Biochemist: The target is a cytoplasmic protein from Bacillales, possibly just one domain of it: MSTDTLERLYQLIAEKLVEIIPDEWKKIYLYAEILSDSRTIYFYYESQTLNRLVYSHNIPETYEVEESIYNDMLSELGQYFDALHAESKKISLEDWSSLTMYLDNTGKFSIDFDYKGKYKLGLGLQKVVWKYEVLGIYPSDEYYQKKLDDYLKNQEHN

The starting minibinder is: MEFNFDSDDLDFSALRKAEGFKELSEDEQEALIRLLNAAQENASNRRELYNIRKKLKELAKESDNPFLKRVVKEFPRQYRGFEIRR

Structural biologist: All the structures and binding effects here are computed, not measured.

Biochemist: What happens to the binder with M1Q and Q78E together?

Structural biologist: Predicted affinity is lower. M1, in a loop, has no stable target contact, and helical Q78 only grazes the target's Y55. The mutant cannot be placed reliably, so neither mutation can be singled out.

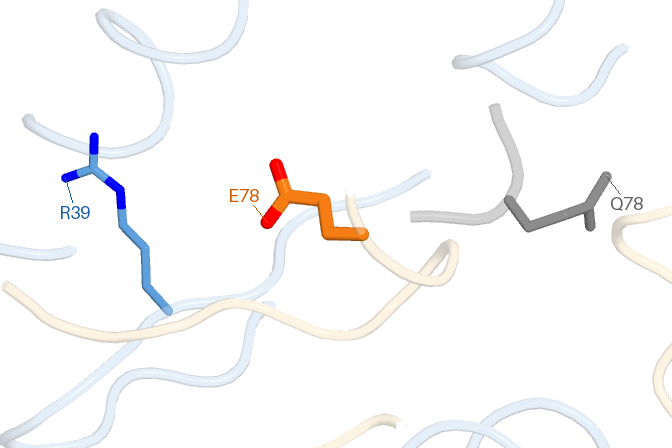
Q78E overlaid on the earlier pose near target R39, with the old side chain gray, the new one orange and target residues blue. Dashes in these pictures mark polar contacts in a single prediction; only those that persist from model to model count as bonds in the text.

Biochemist: What about R85L, in the binder's C-terminal loop?

Structural biologist: It is predicted to bind worse. The arginine forms a salt bridge with the target's D82 and hydrogen bonds to the backbone of its L35 and D37. The mutant's pose is uncertain, but leucine has no charge to offer D82.

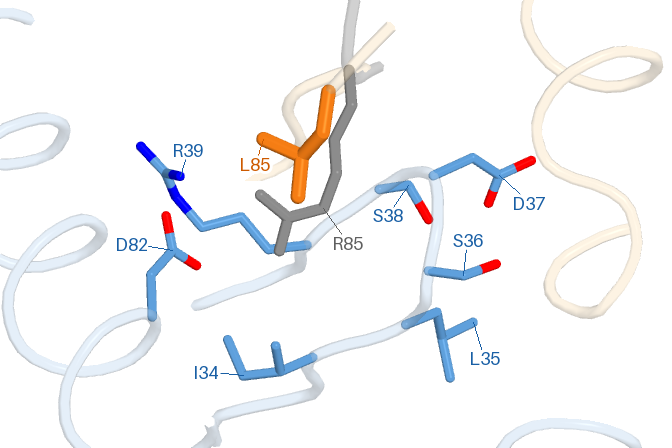
R85L with target L35, D37, S38, R39 and D82.

Biochemist: And Y79F, in the binder's fifth helix?

Structural biologist: Predicted affinity rises, making this the best design so far. Tyrosine only brushes the target's L123, whereas phenylalanine rests against it. Removing the hydroxyl probably suits that nonpolar neighbor.

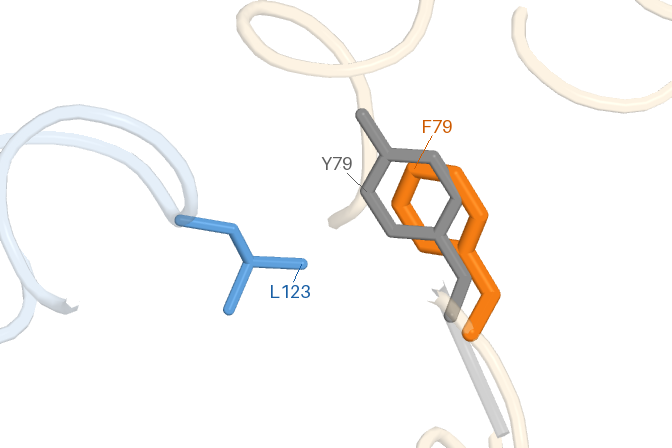
Y79F beside target L123.

Biochemist: Keeping F79, how do Q40N and R77Y fare?

Structural biologist: That mutant is predicted to bind far worse. Q40, in the third helix, lies against the target's G124 and Y144 and hydrogen bonds to Y144. R77, in the fifth, hydrogen bonds to the target's N58 and pairs with its E61. Asparagine may be too short and tyrosine lacks the charge, but no dependable pose emerges, and either could be responsible.

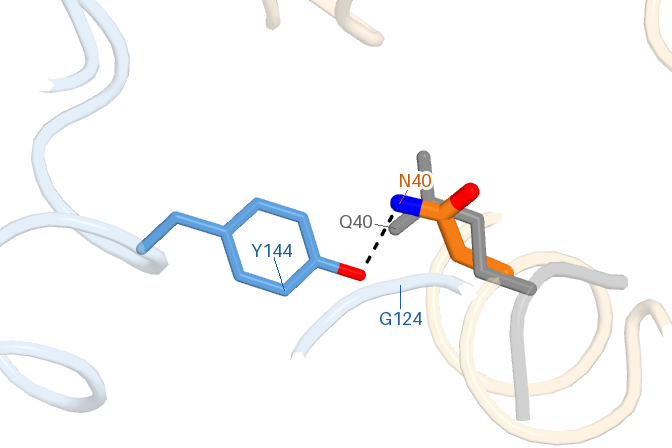
Q40N with target G124 and Y144.

Biochemist: What do A43G, S44E and L49F do together?

Structural biologist: They give higher predicted affinity, and all three carry forward. In the loop, G43 gives up alanine's contact with the target's L123, while E44 makes a salt bridge to its K120, where serine had no lasting contact. In the fourth helix, F49 reaches L123, which leucine did not. The binder's Q40 and R46 also gain hydrogen bonds to the backbone of target G124 and Y119, respectively. This mutant alone cannot apportion the credit.

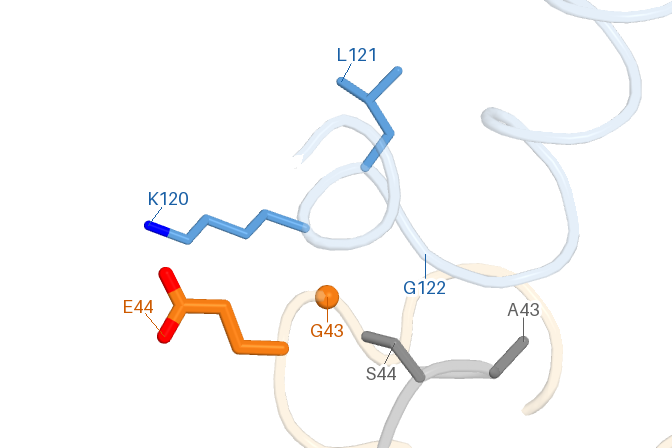
A43G and S44E near target K120, L121 and G122, with the old binder overlaid on the new pose.

Biochemist: How does R85L behave on this background?

Structural biologist: Predicted affinity is much lower than for the best design so far. Leucine keeps the backbone hydrogen bond to the target's D37 and still nestles against that loop. It loses the salt bridge to target D82 and the hydrogen bonds to the backbone of L35, S36 and S38. Nonpolar contact apparently cannot replace that network.

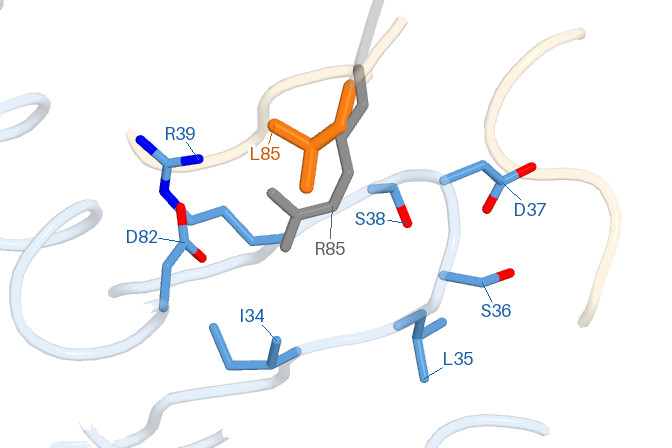
R85L among target L35, S36, D37, S38, R39 and D82.

Biochemist: Suppose the best design so far takes D8E and F79S.

Structural biologist: It is then predicted to bind worse. D8, in a loop, touches the target's Y44 and Y55, hydrogen bonds to Y44 and K127, and pairs with K131. The longer glutamate retains only the K131 salt bridge. Meanwhile, serine at 79 loses the ring's contact with target L123. Either loss could matter.

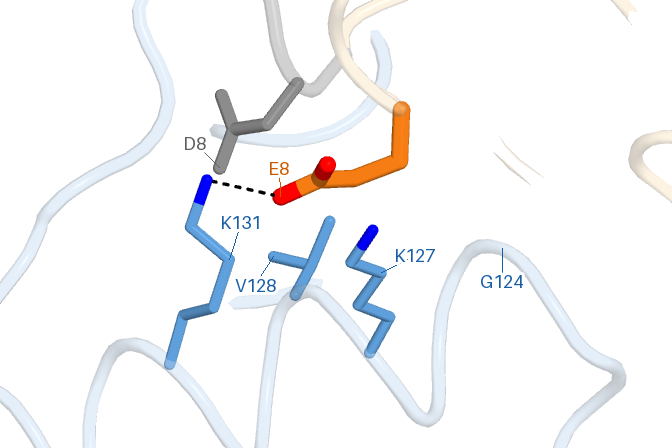
D8E near target K127 and K131, with the old binder overlaid on the new pose.

Biochemist: What about a polar replacement, R85Q?

Structural biologist: Predicted affinity falls. Like leucine, glutamine keeps the backbone bond to the target's D37 but loses the other hydrogen bonds and the D82 salt bridge. Arginine's reach and charged tip seem to be worth having, even beside the target's positive R39.

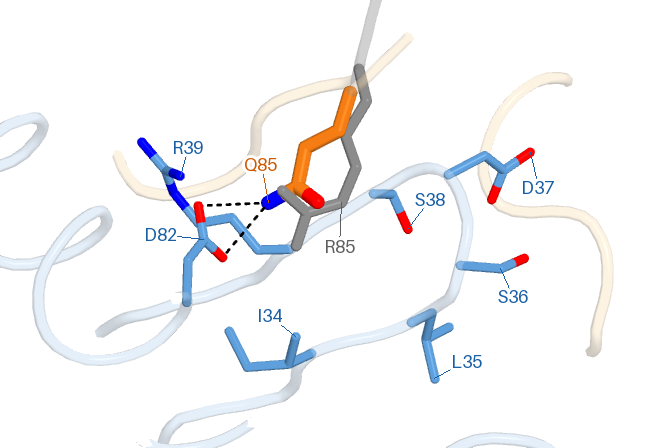
R85Q with target L35, S36, D37, S38, R39 and D82.

Biochemist: And R80K, in the loop after the binder's fifth helix?

Structural biologist: The mutant is predicted to bind much worse. R80 bridges the target's E61 and E67, hydrogen bonds to the backbone of H57, and lies against P60 and Y70. Lysine yields no trustworthy pose. Since the charge is unchanged, I infer that arginine's broad, flat guanidinium group is needed to engage several partners at once.

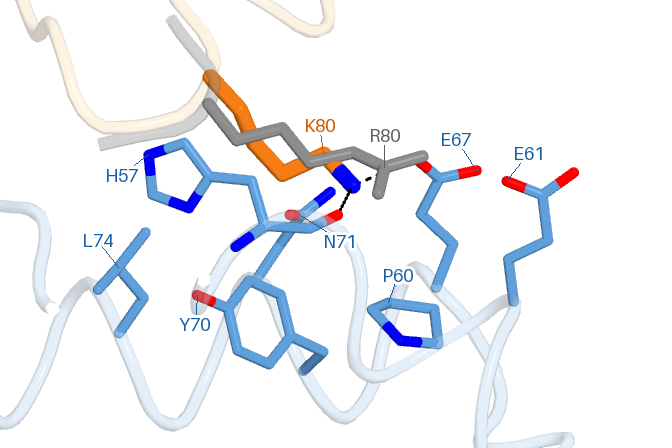
R80K among target H57, P60, E61, E67 and Y70.

Biochemist: What does L10V do in the binder's N-terminal loop?

Structural biologist: It lowers predicted affinity. Both side chains merely skim the target's D141 and Y144. Elsewhere, the binder's R46 loses contact with target Y119 and G122, and its R85 loses a bond to target S36. The local contacts don't explain the result.

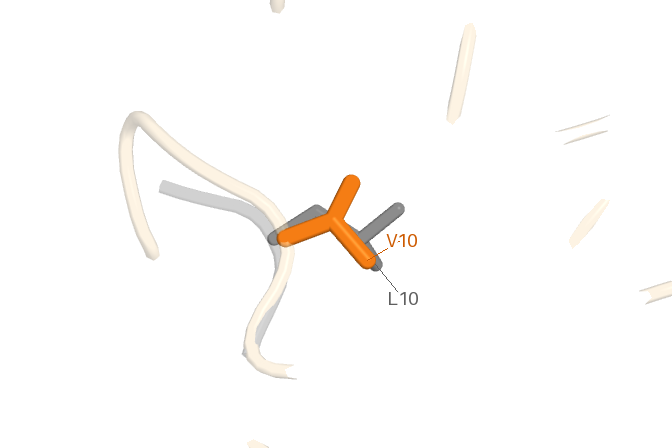
L10V, with no target residue close enough to draw.

Biochemist: How about E44A?

Structural biologist: Predicted affinity is lower. Alanine loses the salt bridge to the target's K120, and the binder's R46 slips away from target Y119 and G122. This isolates position 44 and suggests that glutamate contributes, perhaps partly by steadying the loop.

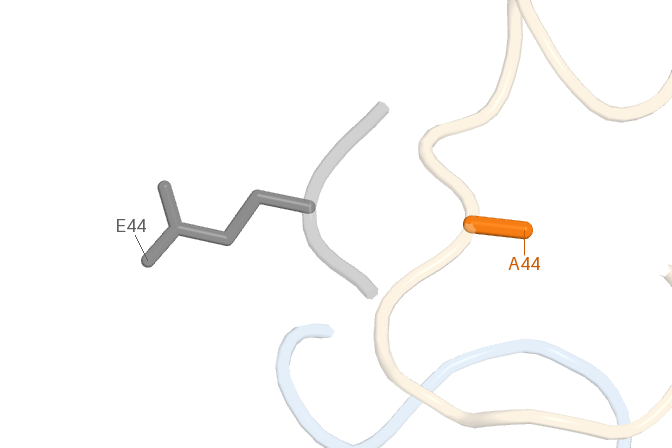
E44A, with the old binder overlaid on the new pose and no target residue close enough to draw.

Biochemist: And E41L, in the binder's third helix?

Structural biologist: This one is predicted to bind worse. Glutamate hydrogen bonds to the target's Y143 and pairs with its K147. Leucine can do neither and only grazes target L121 and Y143, while the binder's Q40 loses its bond to target Y144. The spot seems to favor a polar, acidic group.

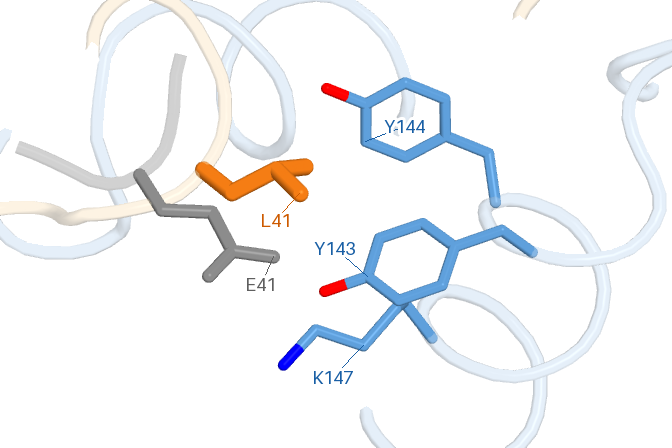
E41L beside target Y143, Y144 and K147.

Biochemist: What happens with I84F, on the binder's strand?

Structural biologist: Predicted affinity drops. Phenylalanine presses against the target's D37, which isoleucine hardly reaches, but the binder's R85 loses its bonds to the backbone of target S36 and S38. The ring may displace that arginine.

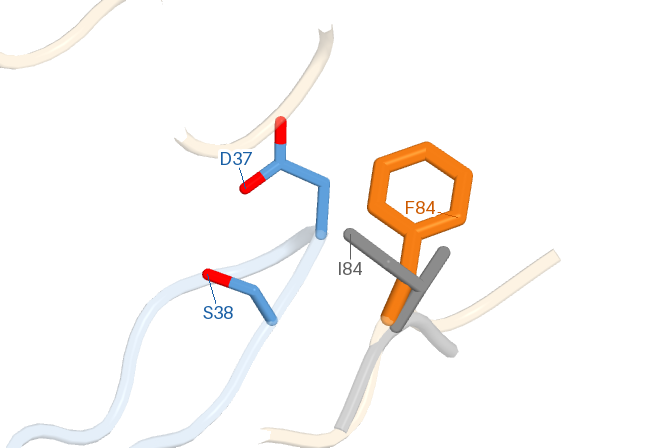
I84F near target D37 and S38.

Biochemist: What about L10F?

Structural biologist: It is predicted to bind better and becomes the best design so far. The ring only just reaches the target's Y144, and the binder's R85 loses a bond to target S38, so the contacts don't account for the gain. With valine going the other way, bulk here might help shape the binder's own loop.

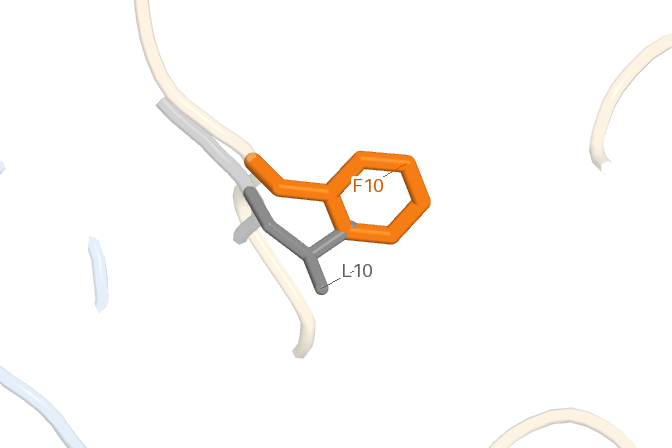
L10F, with no target residue close enough to draw.

Biochemist: With F10 in place, what do F12V and K54Q do?

Structural biologist: Predicted affinity is higher, and both are kept. In the first helix, V12 retains the backbone hydrogen bond to the target's D141 without the ring's contact. Position 54, in the fourth helix, has no steady contact either way. The binder's D9, D11 and S13 gain contacts with target K127, S140 and E142, respectively, while its Q40 and N42 lose backbone bonds around target L123 and G124. The smaller valine may let its segment settle closer, but the two mutations aren't separated.

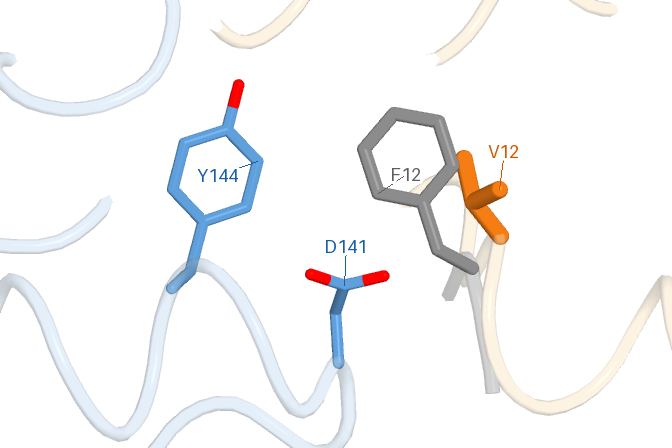
F12V with target D141 and Y144.

Biochemist: Which design comes out best overall?

Structural biologist: The one carrying L10F, F12V, A43G, S44E, L49F, K54Q and Y79F. It is predicted to bind far better than the start, with a confidently modelled interface.

Its sequence is: MEFNFDSDDFDVSALRKAEGFKELSEDEQEALIRLLNAAQENGENRREFYNIRQKLKELAKESDNPFLKRVVKEFPRQFRGFEIRR

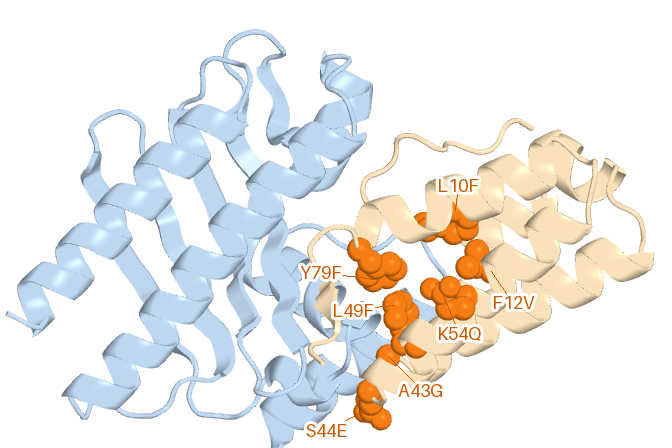
The final complex, with the target pale blue, the binder pale orange and the side chains that differ from the start as orange spheres.

Biochemist: So what does this target want from a binder?

Structural biologist: The predictions favor arginine at binder position 80, facing target E61 and E67, and at 85, facing target D82 and the L35 to S38 loop. The binder's R77 and R46 also pair with target E61 and E33, while its G81 and E83 bond backbone to backbone with target I41 and R39, though none of these is tested alone.

Acidic side chains suit binder positions 8 and 9, opposite target K127 and K131. Glutamate is favored at 41 and 44, although their salt bridges do not persist in the final model. Around the target's L123, the favored designs place phenylalanines at binder positions 49, 79 and 82. Phenylalanine is also favored at 10, for unclear reasons.

The predictions argue against lysine at binder position 80, leucine or glutamine at 85, valine at 10, a bulky ring at 84, and nonpolar replacements for the glutamates at 41 and 44.